# Substitutions in a minibinder against an Immunity protein 52 domain-containing protein

The target is an Immunity protein 52 domain-containing protein from Alphaproteobacteria.

Target sequence, possibly a single domain of the protein: MPLARKIVLHSPLSDEALLTGFVEQCLAEGVSLLAIVGPGANDLEERVDWIVVGDGSDPKRFLCTTSHPDEPLDDVLNLAKAWEADPGDNVEQVFL

Starting binder sequence: SMEENRRKIEFVHRELAKVLAGEDSTLKMEVDEEKGLLIIYVSVHGVEMIFRFPVSSDAERVVSTVRQIFEWHIKKHRQ

In silico complex, binder last:
């Protein structure tokens, strides 16, 4: 199933093994924002960013990530809805 | 190249500093050369954020992306 253009990923993950495949899907489908919410979000964002970097040689690999370990979910959803690169209310919440 | 990356980093820092001018904020950037990451440490009105991008990232795209998040927090603070 294709991903929405703006995603809120819930932290912590239930299945850590799914993360790399999910991030590669975000890259392949051109997701414009991945906002990470909940406990451990800072550490999860770092892991995501390292997956995006890969070996560092491909400038087309780009995924905007944000982490929100202590912010209310509604604030994070509003940030995603207001995202000017892909305006609109189509924000998908993801639990891995 | 190293010169291209340095010019990119200076550009990003300059542009992001403009957005934060006059706000209660801190901005620090560094490069993790081992992982090839540009790391941006910021506090905006008490909200601490860290952004990591490949050093190969397009500088204007990095600025545009991070600026939007800064502006969101500035606007939220003023409400």
């Amino acid at each position: 199933m294709p991903l929405a253009r703006k995603i809120v990923l819930h932290s912590p993950l239930s299945d850590e093994a799914l993360l790399t495949g999910f991030v590669e899907q975000c890259l392949a489908e051109g997701v414009s924002l991945l906002a990470i919410v909940g406990p451990g979000a800072n550490d999860l964002e770092e892991r995501v960013d390292w997956i995006v970097v890969g070996d560092g040689s491909d400038p087309k690999r780009f995924l905007c990530t944000t982490s929100h370990p202590d912010e209310p979910l509604d604030d994070v959803l509003n940030l995603a809805k207001a995202w000017e690169a892909d305006p609109g209310d189509n924000v998908e919440q993801v639990f891995l | 190249s190293m010169e291209e990356n340095r010019r990119k980093i200076e550009f990003v820092h300059r542009e992001l500093a403009k957005v934060l001018a006059g706000e209660d904020s801190t901005l620090k950037m560094e490069v993790d050369e081992e992982k090839g990451l540009l790391i941006i440490y910021v506090s905006v009105h008490g909200v601490e954020m860290i952004f990591r991008f490949p050093v190969s990232s397009d500088a204007e795209r990095v600025v545009s992306t991070v600026r939007q998040i800064f502006e969101w927090h500035i606007k939220k603070h003023r409400q």

However plausible they seem, all structures and binding outcomes here are computed predictions, not measurements.

## 1. Histidine 73 to tyrosine

What does changing histidine 73 to tyrosine, in the binder's second helix, do to binding?

Result: It enhances predicted binding, and this variant becomes the baseline.

The starting design cannot be placed reliably on the target, so the histidine's contacts are unknown. Tyr73 hydrogen-bonds to target Glu71 and rests against target Leu79. A hydroxyl for the carboxylate and an aromatic ring for the leucine plausibly help anchor this end of the helix.

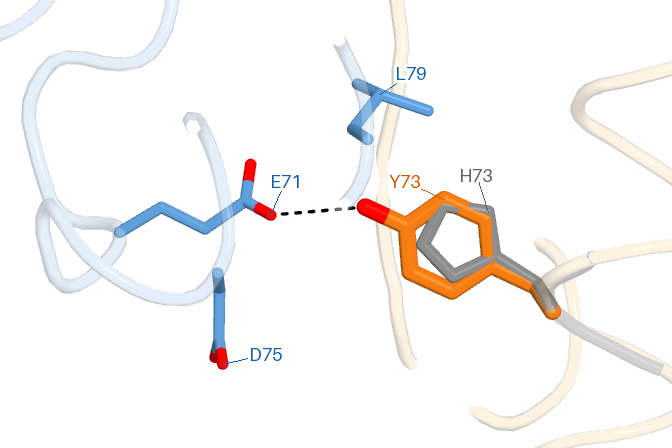
Histidine 73 (gray) to tyrosine (orange), with target Glu71, Asp75 and Leu79 in blue and the old binder laid onto the new pose. These views use one predicted model apiece and draw its polar contacts as dashes; the text follows the consensus of the predictions, so the two can differ.

## 2. Arginine 52 to aspartate

Consider arginine 52 to aspartate, in the binder's third strand. Does it raise, lower or preserve binding?

Result: It lowers predicted binding, so the baseline keeps its arginine.

Arg52 lies against target Glu45 and Asp49 and forms salt bridges with them. With aspartate, no dependable binding arrangement emerges. The likely cause is charge reversal, which puts a carboxylate opposite an acidic stretch of target helix.

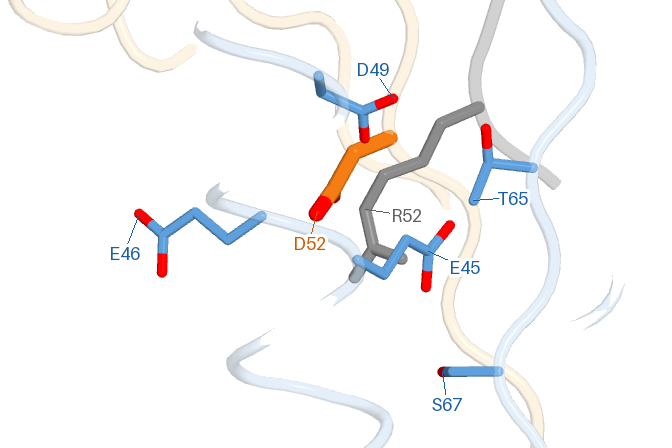
Arginine 52 to aspartate, with target Glu45, Glu46 and Asp49.

## 3. Leucine 37 to lysine

How would you describe the impact of leucine 37 to lysine, in the binder's second strand?

Result: Negative, by the prediction. The baseline stands.

Leu37 touches target Asp49 and Val53, whereas the lysine variant has no convincing placement. Although lysine might seem a natural partner for the aspartate, holding a charge beside the nonpolar valine may cost more than that pairing returns.

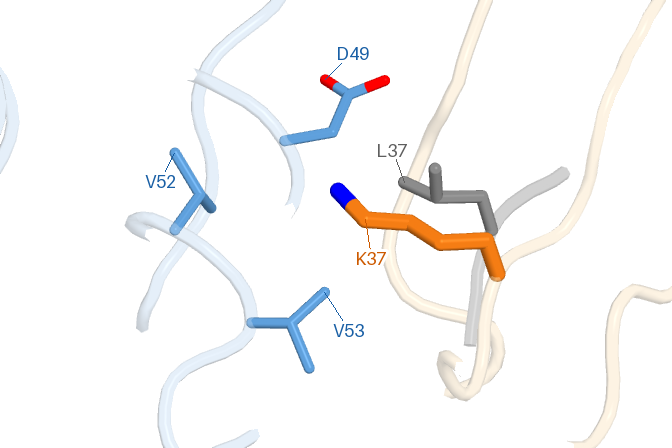
Leucine 37 to lysine, with target Asp49, Val52 and Val53.

## 4. Threonine 65 to alanine

Threonine 65 to alanine, in the binder's second helix: keep or toss?

Result: Keep; predicted binding improves greatly, and this is the new baseline.

Thr65 contacts target Trp83, while Ala65 meets Glu84 as well. Elsewhere, binder Phe51 reaches target Cys64, binder Pro54 reaches target Val52, and binder Arg61 gains a salt bridge with target Glu84. The smaller side chain probably lets the surfaces settle closer together. Alanine also suits a helix better than β-branched threonine does.

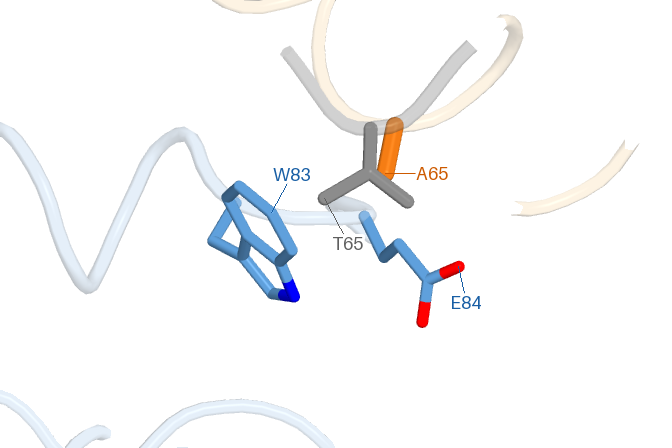
Threonine 65 to alanine, beside target Trp83 and Glu84.

## 5. Proline 54 to aspartate

What happens to binding on changing proline 54 to aspartate, in the binder's third strand?

Result: Binding is predicted to suffer, and proline stays.

Pro54 sits against target Val52, but the aspartate only grazes target Val53 and Gly56. The binder moves, and among other rearrangements its Lys35 loses a salt bridge with target Glu46. A carboxylate seems a poor replacement for a nonpolar ring beside these valines.

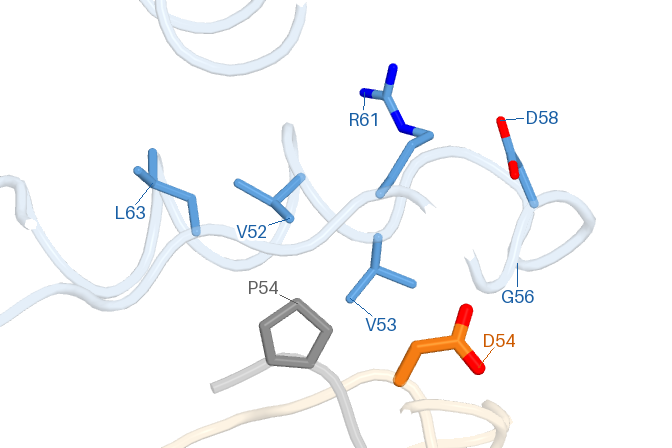
Proline 54 to aspartate, with target Val52, Val53 and Gly56.

## 6. Arginine 61 to proline

Take arginine 61 to proline, in the binder's second helix. Does binding rise, fall or hold?

Result: It falls sharply in the prediction, leaving the baseline as it is.

Binder Arg61 leans on target Phe62 and pairs with target Glu84. Proline keeps the phenylalanine contact but loses the salt bridge, and the binder shifts. Lacking a backbone amide hydrogen, proline may also disturb the helix.

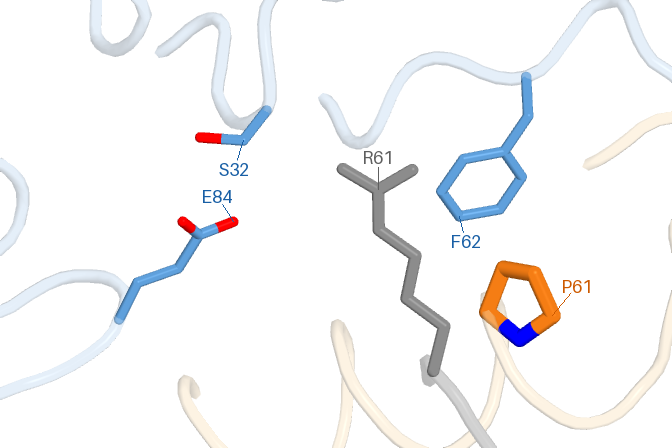
Arginine 61 to proline, with target Ser32, Phe62 and Glu84.

## 7. Valine 62 to phenylalanine

What impact would you expect from valine 62 to phenylalanine, in the binder's second helix?

Result: Strongly negative, as modelled. Valine remains.

Either side chain only brushes the target's Phe62. The binder nevertheless repositions, making new contacts through Arg52 and Pro54 while giving up others through Lys35, Leu37 and Phe51. The contacts at position 62 itself do not explain so large a drop.

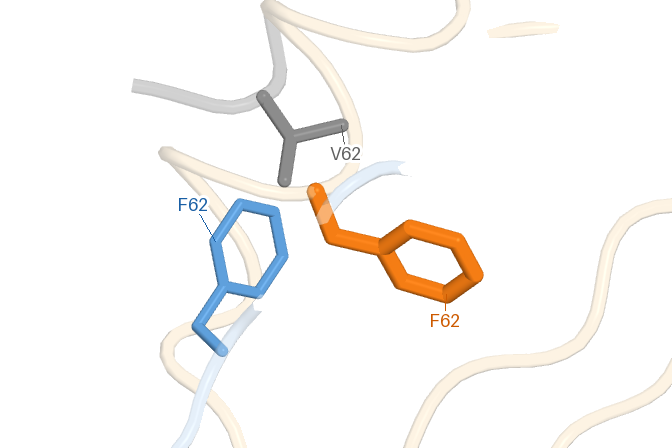
Binder valine 62 to phenylalanine, near the target's Phe62.

## 8. Valine 62 to alanine

Valine 62 to alanine, at the same binder position: keep or toss?

Result: Toss; computed binding worsens greatly.

Alanine, like valine, hardly meets target Phe62, and the binder again shifts. Since both a larger and a smaller residue fare badly, valine may be the size that the binder's own packing needs, although the interface contacts cannot establish this.

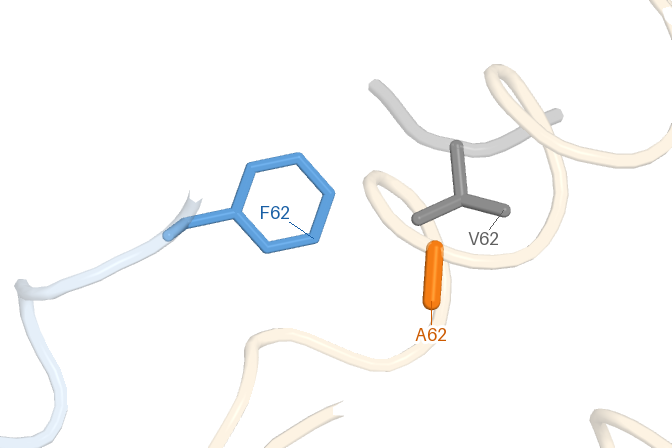
Binder valine 62 to alanine, near the target's Phe62.

## 9. Isoleucine 69 to lysine

What does isoleucine 69 to lysine, in the binder's second helix, do to binding?

Result: It severely impairs predicted binding and is not carried forward.

Ile69 nestles among target Leu79, Ala82 and Trp83. With lysine, the binder has no reliable position on the target. This patch is hydrophobic, and a lysine buried there would presumably shed its water without finding an opposite charge.

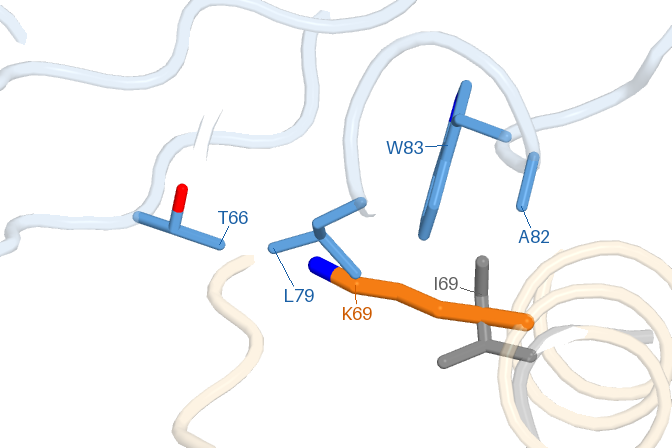
Isoleucine 69 to lysine, laid onto the earlier design's pose, with target Leu79, Ala82 and Trp83.

## 10. Alanine 65 to glutamate

Consider alanine 65 to glutamate, a turn earlier in that helix. Does it raise, lower or preserve binding?

Result: It lowers modelled binding by a wide margin, so alanine stays.

Ala65 fits against target Trp83 and Glu84, and the glutamate variant yields no trustworthy complex. Glutamate probably crowds a close-fitting site, and its charge may be repelled by target Glu84.

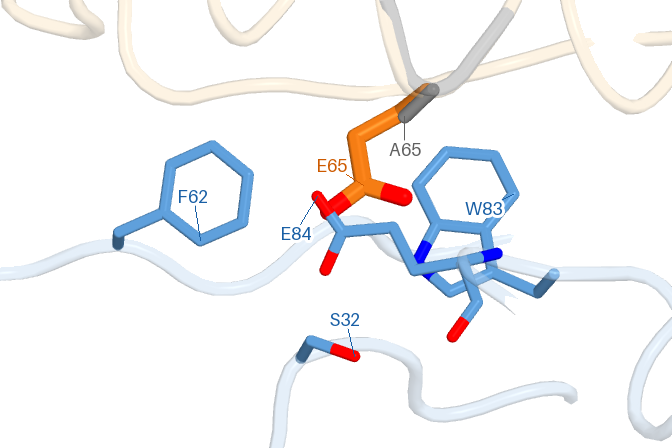
Alanine 65 to glutamate, laid onto the earlier design's pose, with target Phe62, Trp83 and Glu84.

## 11. Arginine 52 to asparagine

How would you describe the impact of arginine 52 to asparagine, in the binder's third strand?

Result: Very negative, according to the prediction. The baseline is unchanged.

Here Arg52 forms a salt bridge with target Glu45 and a backbone-to-backbone hydrogen bond with target Thr65. Asparagine keeps neither and simply touches target Asp49. The binder shifts, and its Phe51 and Phe53 part from target Trp83. With both aspartate and neutral asparagine losing ground, the position appears to need arginine's positive charge, its reach, or both.

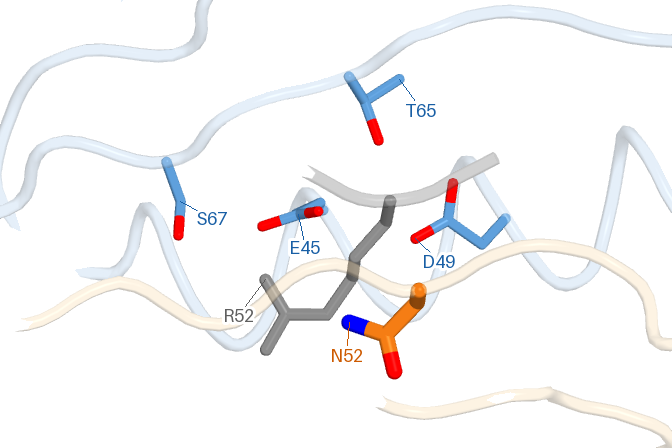
Arginine 52 to asparagine, with target Glu45, Asp49 and Thr65.

## 12. Arginine 61 to alanine

Arginine 61 to alanine, in the binder's second helix: keep or toss?

Result: Toss; binding is expected to weaken.

Alanine still touches target Phe62, but the salt bridge to target Glu84 disappears and the binder moves. Because alanine is comfortable in a helix, the loss suggests that the long side chain itself contributes. The heavier penalty for proline may reflect added backbone strain.

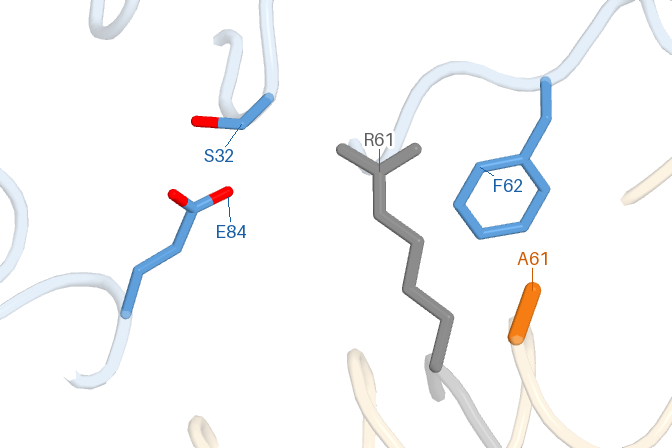
Arginine 61 to alanine, with target Ser32, Phe62 and Glu84.

## 13. Phenylalanine 53 to leucine

What does phenylalanine 53 to leucine, in the binder's third strand, do to binding?

Result: It enhances predicted binding, and the substitution joins the baseline.

Phe53 contacts target Phe62, Cys64 and Trp83, of which leucine retains only Cys64. The gains lie elsewhere: binder Arg52 forms a salt bridge with target Asp49, binder Pro54 meets target Val53, and binder Gln68 hydrogen-bonds to the backbone of target Ala85. A smaller hydrophobic residue may give its neighbors room to fit better.

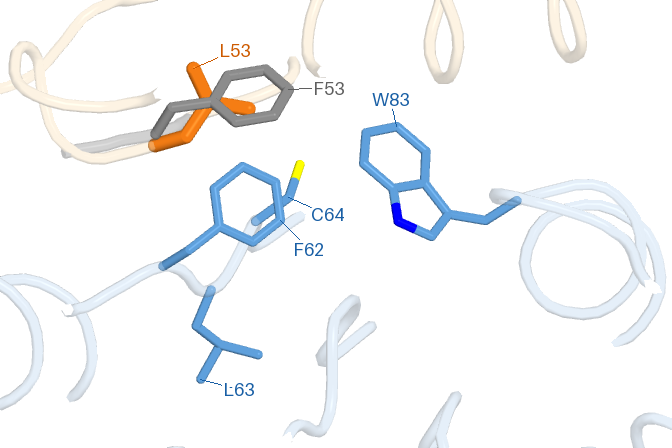
Phenylalanine 53 to leucine, with target Phe62, Cys64 and Trp83.

## 14. Serine 56 to asparagine

Take serine 56 to asparagine, in a binder loop. Does it raise, lower or preserve binding?

Result: It roughly preserves predicted binding, and the baseline retains serine.

Both residues rest on target Pro59, and asparagine adds a hydrogen bond to the backbone of target Gly56. That bond brings no clear benefit, perhaps because it merely replaces one with water.

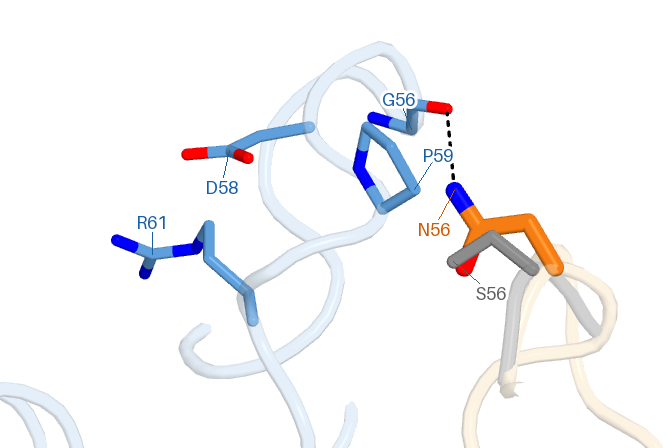
Serine 56 to asparagine, with target Gly56, Asp58 and Pro59.

## 15. Leucine 37 to alanine

What impact would you expect from leucine 37 to alanine, in the binder's second strand?

Result: Positive, as computed. This variant becomes the baseline.

Leu37 contacts target Asp49 and Val53, while Ala37 contacts target Trp50 and Val53 in a shifted complex. Binder Arg52 gains a salt bridge with target Glu46 as binder Lys35 loses its own, and binder Phe51 leaves target Cys64 and Thr66. Taken with the lysine variant, this suggests that a small, nonpolar residue sits best against the target helix here.

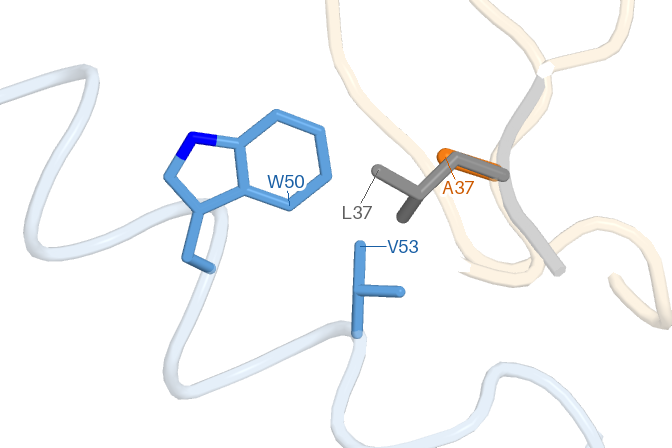
Leucine 37 to alanine, with target Trp50 and Val53 and the old binder laid onto the new pose.

## 16. Alanine 65 to leucine

Alanine 65 to leucine, in the binder's second helix: keep or toss?

Result: Toss; predicted binding worsens.

Ala65 now touches target Phe62, Cys64 and Trp83. Leucine reaches the same residues, and in this variant the binder's Glu71 comes close to the like-charged target Glu84. Threonine, glutamate and leucine all trail alanine, which points to limited room at this site.

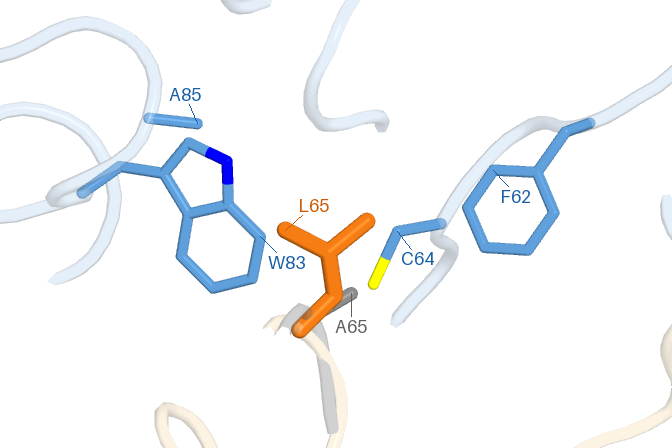
Alanine 65 to leucine, with target Phe62, Cys64 and Trp83.

## 17. Arginine 61 to leucine

What does arginine 61 to leucine, in the binder's second helix, do to binding?

Result: It leaves predicted binding about the same, and arginine is retained.

Both residues lie against target Phe62, though binder Ser57 loses touch with that ring in the variant. In this baseline, binder Arg61 no longer pairs with target Glu84, so leucine has no salt bridge to forfeit, unlike proline and alanine earlier. Its nonpolar bulk may be enough to replace arginine's packing.

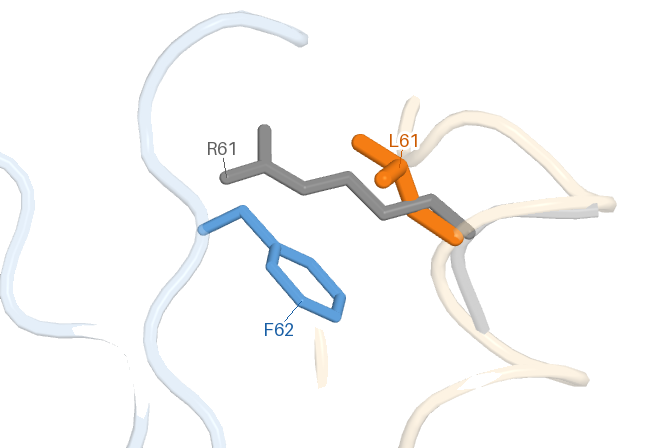
Arginine 61 to leucine, beside target Phe62.

## The best design and what the target favors

The best design combines histidine 73 to tyrosine, threonine 65 to alanine, phenylalanine 53 to leucine and leucine 37 to alanine. It is predicted to bind far better than the start, with a confidently modelled interface.

Final binder sequence: SMEENRRKIEFVHRELAKVLAGEDSTLKMEVDEEKGALIIYVSVHGVEMIFRLPVSSDAERVVSAVRQIFEWYIKKHRQ

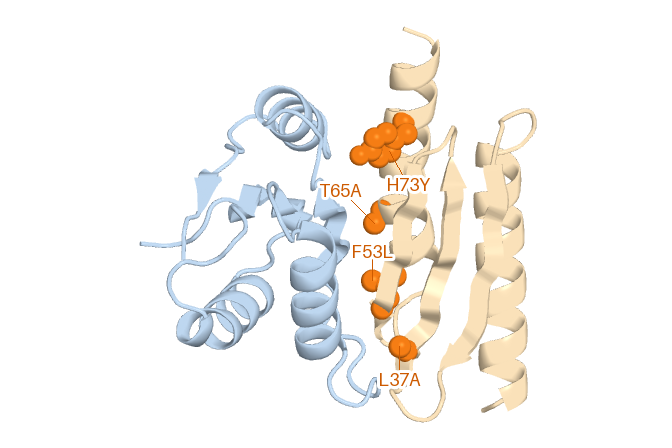
The whole final complex, with the target pale blue, the binder pale orange and side chains that differ from the start as orange spheres.

The predictions favor a nonpolar center with carefully sized side chains. Binder Ala65 fits against target Phe62, Cys64 and Trp83, and binder Ile69 covers target Thr66 and Trp83. Leucine is preferred to phenylalanine at binder position 53, which meets target Phe62 in the final complex. Binder Ala37 and Pro54 supply compact nonpolar surfaces for the target helix bearing Trp50, Val52 and Val53.

Around that center, they favor partners for the target's acidic residues: binder Arg52 for target Glu46 and Asp49, and binder Tyr73 for hydrogen bonds to target Glu71 and nearby His68. Binder Lys76 pairs with target Glu71 and Asp75, and binder Trp72 lies over target Asn78, Leu79 and Ala82, though no variant tests either position. There is some freedom at binder position 56, which accepts serine or asparagine, and at 61, which accepts arginine or leucine in the final design.

On the binder, the predictions argue against lysine at 37 or 69, acidic residues at 52, 54 or 65, a short neutral residue at 52, added bulk at 65, proline or alanine at 61, and resizing Val62, however little it touches the target.